A lysine near the end of a helix sat at the centre of this site, with residues from both antibody chains gathered around it and more lysines on either side. The target was an HTH marR-type domain-containing protein, and the binder was an antibody Fv. All structures and effects on binding described here were predicted, and none was measured.

Target sequence: MNENLNNGYAICPNSWIFDKKLSVEDLRLLLYLASNPSGDILELSKLFSLANSTTSKRLTKLKKLGYIEKIKGVFQISGGEL

Starting Fv: VH: DVQLQESGPGLVKPSQSLSLTCSVTGYSITSKSAWNWIRQFPGNKLEWMGYIFYDGETDYNPSLKNRVSITRDTSKNQFFLKLNSVTAEDTARYYCTRFYKGITYWGQGTLVTVSA VL: DIVMTQSQKFMSTSVGDRVSITCKASQNVYRHVAWYQQKPGQSPKLLIYSASSRHTGVPDRFTGSGSGTDFTLTINNMKSEDLADYFCQQYDDAPDTFGAGTKLELK

Predicted structure:
Amino acid sequence: MNENLNNGYAICPNSWIFDKKLSVEDLRLLLYLASNPSGDILELSKLFSLANSTTSKRLTKLKKLGYIEKIKGVFQISGGEL
Amino acid sequence: DVQLQESGPGLVKPSQSLSLTCSVTGYSITSKSAWNWIRQFPGNKLEWMGYIFYDGETDYNPSLKNRVSITRDTSKNQFFLKLNSVTAEDTARYYCTRFYKGITYWGQGTLVTVSA
Amino acid sequence: DIVMTQSQKFMSTSVGDRVSITCKASQNVYRHVAWYQQKPGQSPKLLIYSASSRHTGVPDRFTGSGSGTDFTLTINNMKSEDLADYFCQQYDDAPDTFGAGTKLELK
């Protein structure tokens, strides 16, 4: 049976679970972006109950550290992470 | 094998602008990385000045009070530092660097002296 | 701004010794710390990133440890070529900030 993805799962590399460089908040954002690429800072901030500046700083940090990239205004997981 | 090389005038008069070029070989500045300017004062103190990302976004050290700007020319694979209204306190060795995933590559640095 | 404090500006040591250089961050920076070596007339060279990962070509005698606020660079079996300035850097929250440096000197 291959329908477990249809039950509202987020799928991540096991390496994220053991990555001591990620905070819990970083991991939550990465899990969301893995299935829901987004460039909408306001939407992401509302979704996680964060200030816009906190969201923006976290995205910039994750981009600088190589977990995500911004392509045509949209943040998505970097190639090779999934 | 990335190489970074700083260039520009070594002497700048007070109140003028300092302009430096970083020429990058072996890696495209539009590929994933942050492209930084860092300076080292007499006495060895290091200060991050800012970066331009591979996608063109910039961020600057607030301590520079909007005096700094970083731009690029992707066709020449170069990025630039401009620091306005310099004083003797801006005398330092200026480095350009590439940062990605915790790894930093440094240029050789260029000494800039601000003196009348 | 996150302050990175290297409490010892100078350390006297001997060839063959084990040397530990400390760096304290003013807030949690997780593991987003790098260590650099700088010799006179040269640019800084990366030794350690992500608190404990050795950069390519760095000898095994250099080890990094710590997380959160307290970080240590350890040199086992100190050699004369290890006499240099050592800087820590945090890259967790902009602006990136550096420690003031620790100079290793021979006794």

Binder residues are marked HC (heavy chain) or LC (light chain), and unmarked residues belong to the target. Numbering is sequential along each chain and follows no antibody scheme.

In the starting model, that central lysine, K64, lay against HC F53 and HC F99, formed a salt bridge with LC D96 and made a backbone hydrogen bond with HC K101. Acidic residues in CDR-H2 and CDR-L3 paired with K57, K61, K63 and K70, while CDR-L1 met the loop running from K20 to S23. Each design was built on the best one so far, called the parent, and compared with it.

Design 1 combined HC D55A with LC R31G and underperformed the starting Fv in silico by a wide margin. HC D55, in CDR-H2, had formed a salt bridge with K63, and LC R31, in CDR-L1, had rested against K20. Alanine cannot pair with a charge, and glycine loosens the backbone. Either could have mattered, but the variant could not be placed reliably on the target.

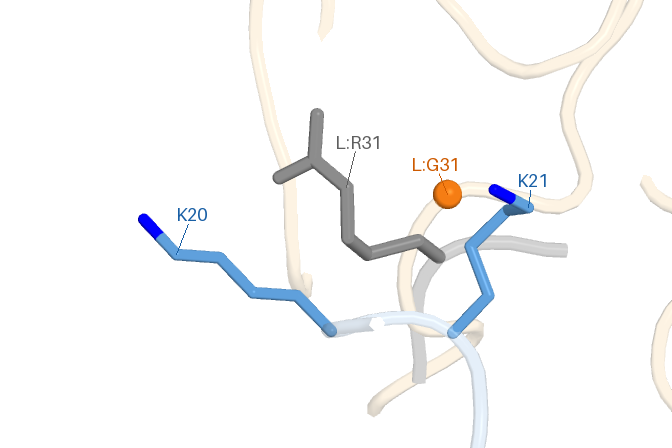
LC R31G is shown beside target K20 and K21, with the old side chain gray, the new one orange and target residues blue. Each close-up shows one of several predicted models, with close polar atoms joined by dashes; the discussion ignores those that don't recur across predictions.

With HC D55W and LC D93Y, design 2 sent computed binding sharply down. The aspartates had paired with K63 and, from CDR-L3, with K57. No dependable pose emerged, and bulky neutral rings were probably poor substitutes for carboxylates facing this basic helix.

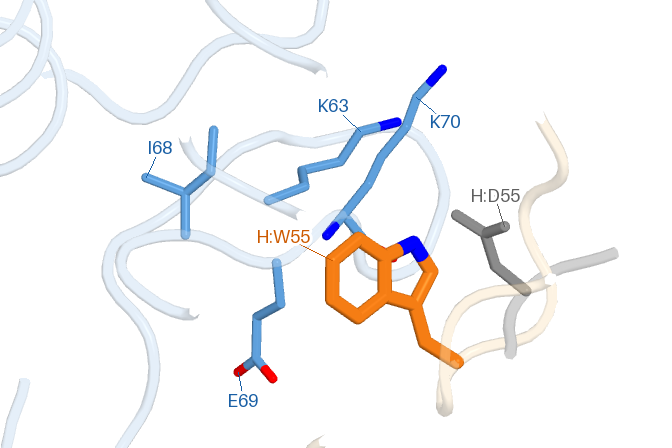
HC D55W is shown with target K63, I68, E69 and K70.

Design 3, carrying HC F99M and LC Y91H, underperformed in silico. HC F99 in CDR-H3 had lain against K64, and LC Y91 in CDR-L3 against L65. Flexible methionine and smaller, more polar histidine may have covered these residues less well, although the new placement was uncertain.

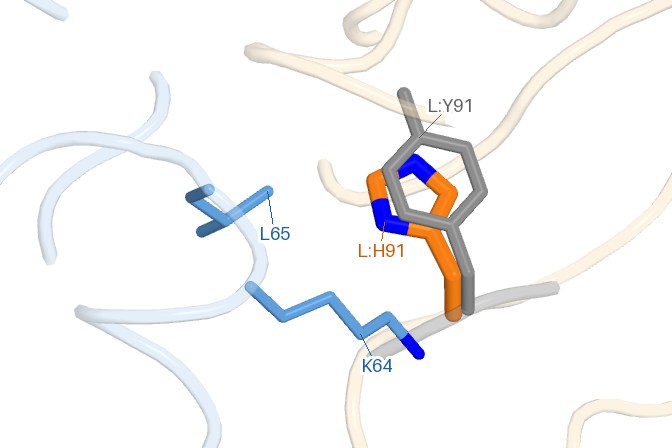
LC Y91H is shown next to target K64 and L65.

In design 4, HC A34V and LC R31A moved computed binding up. HC A34 in CDR-H1 had made no consistent contact, whereas the larger valine reached K64, whose long hydrocarbon stem suits nonpolar neighbours. LC A31 gave up the arginine's contact with K20 and only grazed K21, and the backbone of LC Y91 gained a hydrogen bond to K64. Better packing and the removal of a positive charge beside lysines were both plausible causes. This design became the parent.

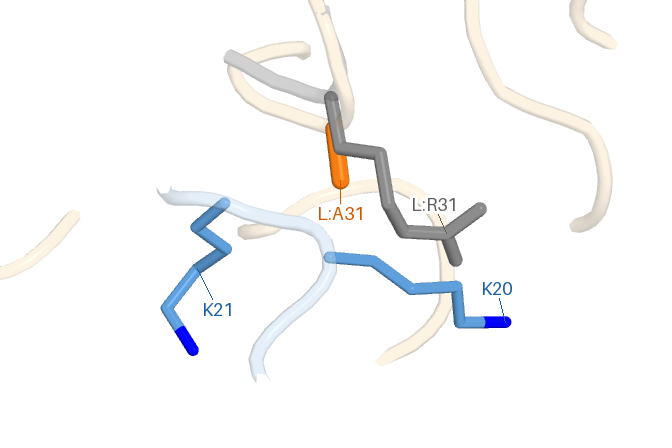
LC R31A is shown near target K20 and K21.

HC F53S, HC K101Y and LC H32Y together made design 5, which underperformed badly in silico. HC F53 had spanned T60, K63 and K64, a surface far too broad for serine. HC K101 had bonded to the K64 backbone and touched G66, while LC H32 had bonded to the K21 backbone and touched L65. Without a trustworthy pose, the loss of the phenyl ring could not be separated from possible crowding by the tyrosines.

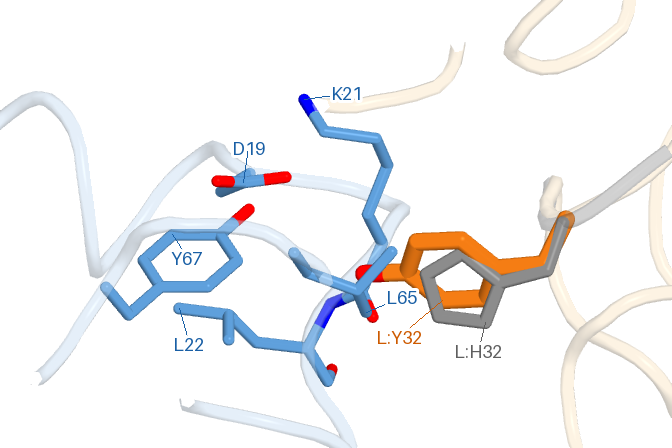
LC H32Y, laid onto the parent's pose, is shown with target D19, K21, L22, L65 and Y67.

Design 6 introduced LC Y30H, LC Y91R and LC D96M, and computed binding went steeply down. LC Y30 had lain against S23, LC Y91 had engaged K64 and L65, and LC D96 had paired with K64. The edits removed an acid and added a base near that lysine, a likely electrostatic penalty, though the modelled complex was too uncertain to confirm it.

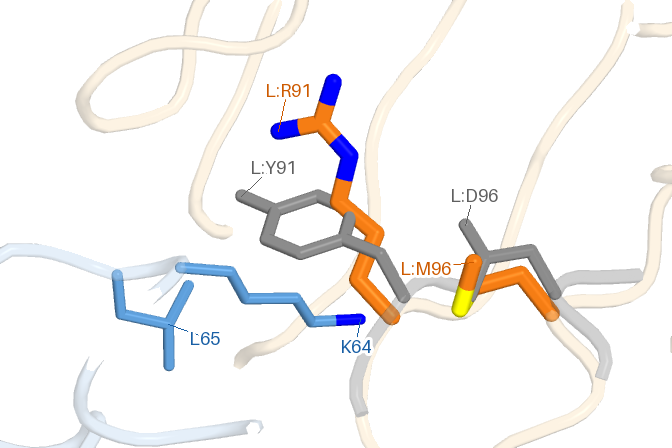
LC Y91R and LC D96M are overlaid on the parent's pose beside target K64 and L65.

For design 7, with HC F53L, HC D55T and LC Y91F, computed binding went far down. Leucine offered less flat surface to the T60 to K64 stretch, threonine could not replace the salt bridge to K63, and phenylalanine kept the ring that had met L65 but lacked its hydroxyl. No pose was well supported, so the share of each edit remained unknown.

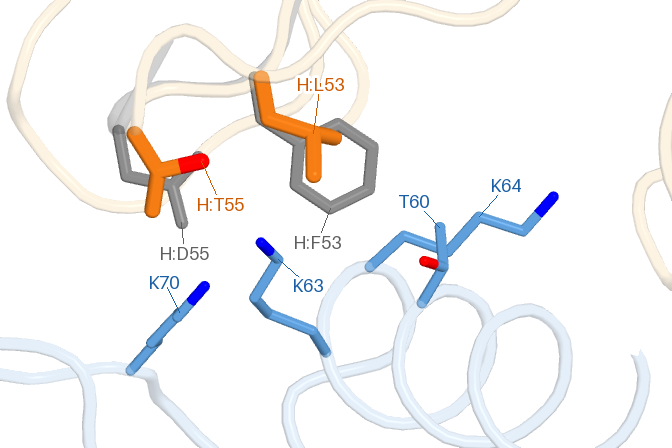
HC F53L and HC D55T appear on the parent's pose with target T60, K63, K64 and K70.

Design 8 paired HC Y54R with LC D93S and underperformed the parent in silico. HC Y54 had lain against K63 and hydrogen-bonded to the K70 backbone, whereas the arginine formed a salt bridge with E69. The serine lost the pairing with K57. Elsewhere, HC K32 reached the G79 backbone and HC Y51 met K64, but HC Y100 and HC K101 left G66, and the latter lost its backbone bond to K64. The gains apparently did not cover the losses.

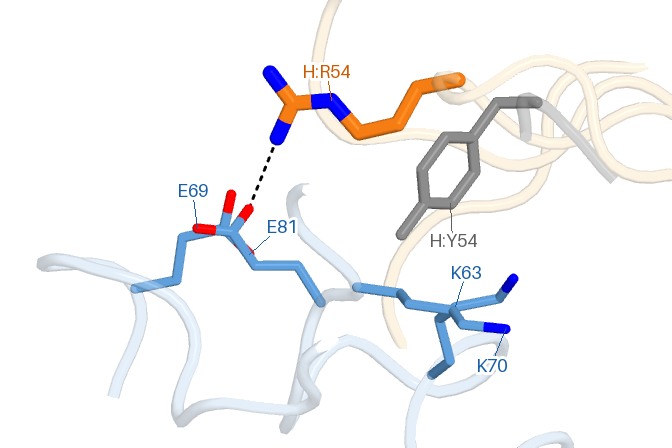
HC Y54R is shown among target K63, E69, K70 and E81.

Design 9 contained HC S31D, HC K32I and LC H32N, and it underperformed heavily in silico. HC S31 had no regular partner, HC K32 had paired with E69, and LC H32 had engaged K21 and L65. Branched, nonpolar isoleucine may have fitted poorly beside the glutamate, but there was no reliable pose in which to check this.

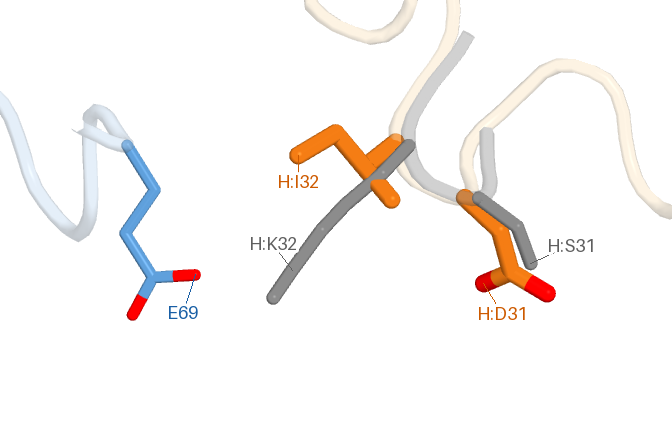
HC K32I and HC S31D are superposed on the parent's pose near target E69.

HC Y54V and LC D93S, in design 10, drove computed binding a long way down. Neither new residue held a contact. HC K101 gained a salt bridge with E81 but lost its backbone bond to K64, and HC Y100 left G66. Only HC position 54 differed from design 8, so valine fared worse there than arginine, probably because it was too short to reach the target.

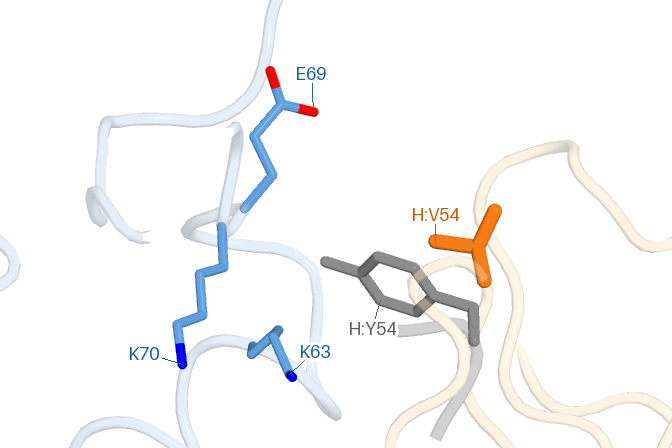
HC Y54V is shown with target K63, E69 and K70.

Design 11 brought in HC E57R and LC A31R and underperformed in silico. The Fv adopted a different pose, in which HC R57 bonded to the P37 backbone where the glutamate had paired with K63. LC R31 lacked even the alanine's light contact with K21. Repulsion between the added arginines and the lysine-rich site may have displaced the binder.

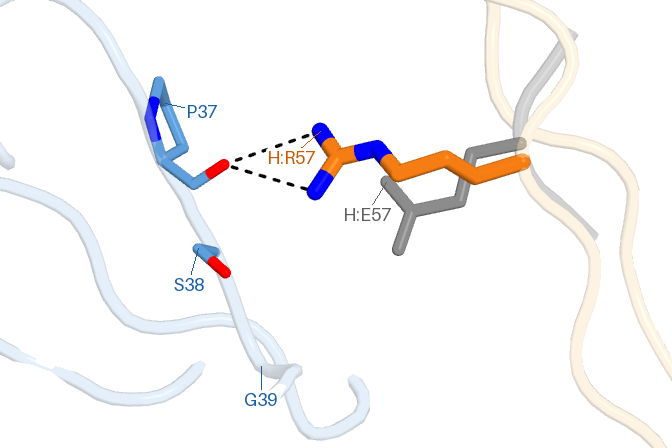
HC E57R is shown near target P37, S38 and G39, with the parent laid onto the new pose.

Design 12, with HC K32E and LC H32N, outperformed the parent in silico. LC N32 kept the hydrogen bond to the K21 backbone and gave up L65. Around it, LC Y30 gained contact with K21 and L22, and LC A31 formed a backbone bond with K20. HC E32, however, faced the like charge of E69, and HC K101 lost its backbone bond to K64. The closer fit of CDR-L1 may have outweighed these costs, though neither edit was tested alone. Both were carried forward.

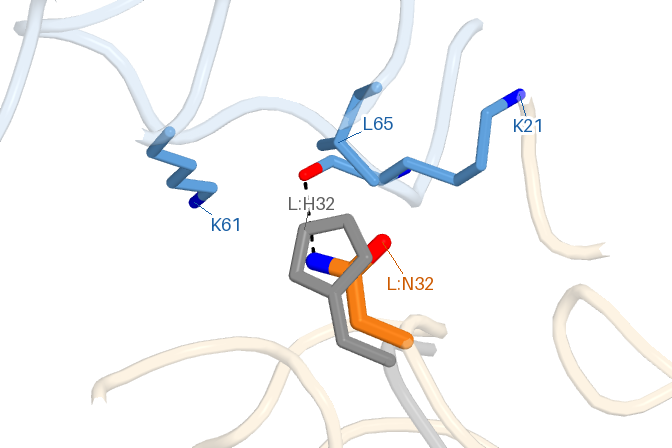
LC H32N is shown with target K21, K61 and L65.

Computed binding went down markedly for design 13, which bore HC D55Y, LC N32T and LC D92W. Large rings replaced the acids that had paired with K63 and K61, and the shorter threonine may not have reached the K21 backbone. These explanations stayed tentative because the Fv found no convincing placement.

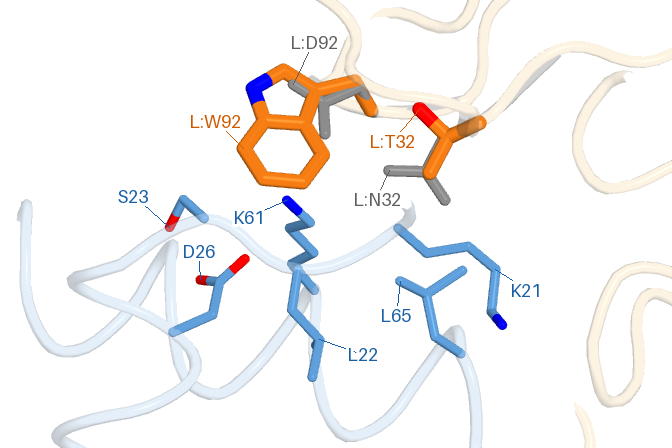
LC D92W and LC N32T are laid onto the parent's pose with target K21, L22, S23, D26, K61 and L65.

Design 14 combined HC Y54M, HC E57K and LC N32S and greatly underperformed in silico. Methionine lacked the ring and hydroxyl that had met K63 and K70, lysine reversed a charge that had paired with K63, and serine shortened the side chain facing K21. The pose was unresolved, but the charge reversal was a plausible contributor.

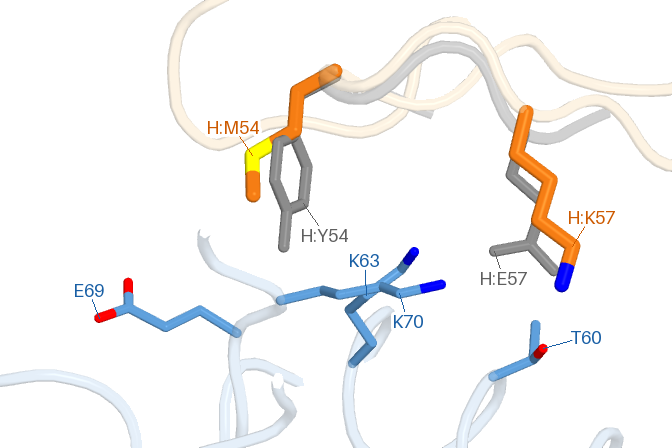
HC Y54M and HC E57K are overlaid on the parent's pose beside target T60, K63, E69 and K70.

With HC F53R, LC Y30H and LC A31W, design 15 took computed binding far down. Arginine brought positive charge to where phenylalanine had covered T60, K63 and K64. In CDR-L1, histidine reduced the ring lying along K21 to S23, and tryptophan may have crowded the close approach to K20. No credible pose was available to distinguish these effects.

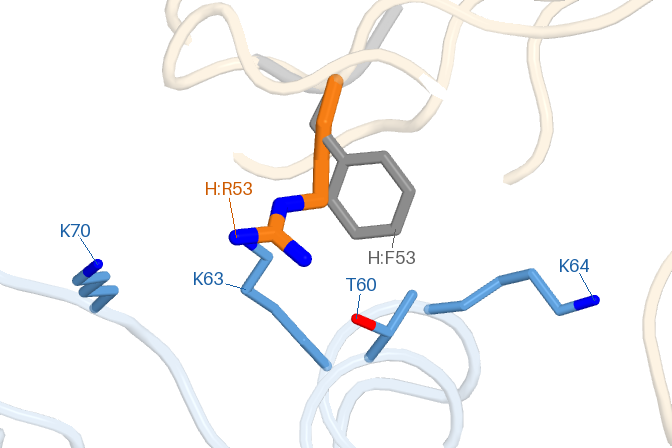
HC F53R appears on the parent's pose with target T60, K63, K64 and K70.

Design 16 introduced HC S31D, HC E32K and HC T58I, and computed binding went up. The restored lysine replaced a like-charge encounter with a salt bridge to E69, while HC positions 31 and 58 made no lasting contact before or after. HC Y100 gained contact with K64, HC K101 recovered its backbone bond there, and the backbone of LC A94 bonded to K57. The salt bridge was the most direct explanation, although indirect effects of the other edits could not be excluded. All three edits passed into the new parent.

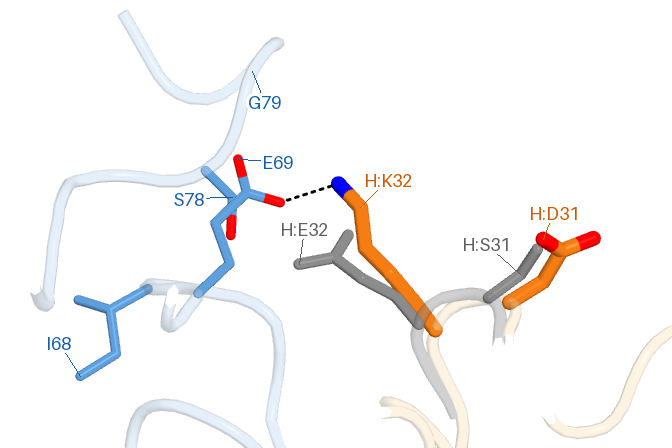
HC E32K and HC S31D are shown with target I68, E69, S78 and G79.

LC A31D and LC Y91E made design 17, which underperformed substantially in silico. LC D31 kept the contacts with K20 but left K21. LC E91 lost both L65 and the backbone bond to K64, and merely brushed that lysine. HC E57 also lost a hydrogen bond to T60, HC Y100 left K64, and LC Y30 left L22. Added negative charge apparently could not make up for lost packing, even on this basic surface.

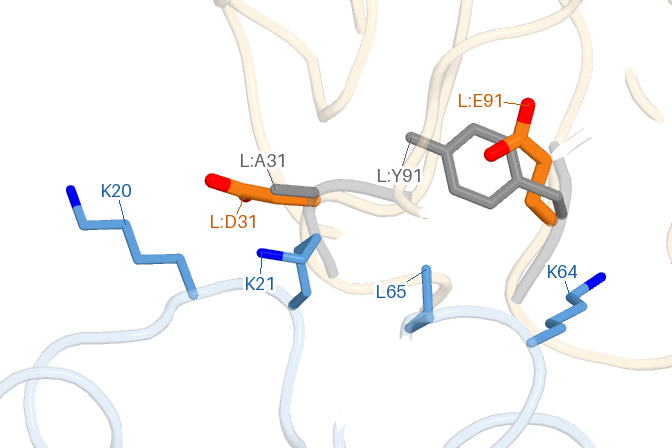
LC A31D and LC Y91E are shown with target K20, K21, K64 and L65.

In design 18, HC K32Y and LC Y91E sent computed binding sharply down. HC Y32 made only glancing contact with E69 in place of the salt bridge, and LC E91 again left L65 and scarcely met K64. HC F53 and HC E57 lost T60, and HC Y100 lost K64. The similar losses in design 17 pointed to LC Y91E as a shared cause, without isolating it.

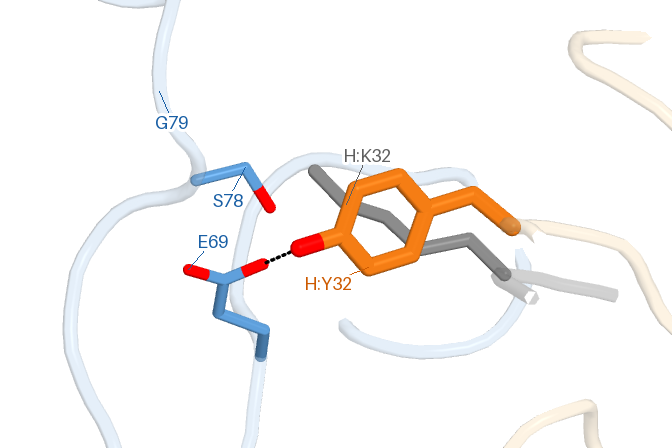
HC K32Y is shown near target E69, S78 and G79.

Design 16 was the best overall. It far outperformed the starting Fv in silico, and its interface was predicted with confidence. It differed from the start by HC S31D, HC A34V, HC T58I, LC R31A and LC H32N.

Final Fv: VH: DVQLQESGPGLVKPSQSLSLTCSVTGYSITDKSVWNWIRQFPGNKLEWMGYIFYDGEIDYNPSLKNRVSITRDTSKNQFFLKLNSVTAEDTARYYCTRFYKGITYWGQGTLVTVSA VL: DIVMTQSQKFMSTSVGDRVSITCKASQNVYANVAWYQQKPGQSPKLLIYSASSRHTGVPDRFTGSGSGTDFTLTINNMKSEDLADYFCQQYDDAPDTFGAGTKLELK

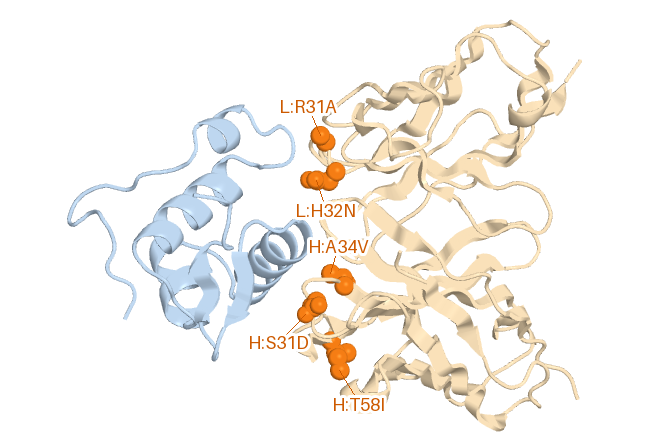
The whole final complex is shown with the target pale blue, the binder pale orange and the side chains that differ from the start as orange spheres.

The predictions favored a binder that surrounded K64 and its neighbours with nonpolar and aromatic side chains, namely HC V34, HC F53, HC Y54, HC F99, HC Y100 and LC Y91, the last also covering L65. They favored acids facing the helix lysines, with HC D55 and HC E57 at K63, LC D92 at K61, LC D93 at K57 and LC D96 at K64. Lysine suited HC position 32 opposite E69, although design 12 showed that this pairing was dispensable. Along K20 to S23, the preferred arrangement was LC Y30 followed by a small LC A31 and a hydrogen-bonding LC N32.

Because edits always came in groups, these preferences rested mostly on recurring patterns. The predictions argued against neutralizing or reversing the interface acids, adding positive charge near the target's lysines, and replacing the aromatic residues at HC 53, HC 54 or LC 91, even with an acid at LC 91 that might seem to complement K64.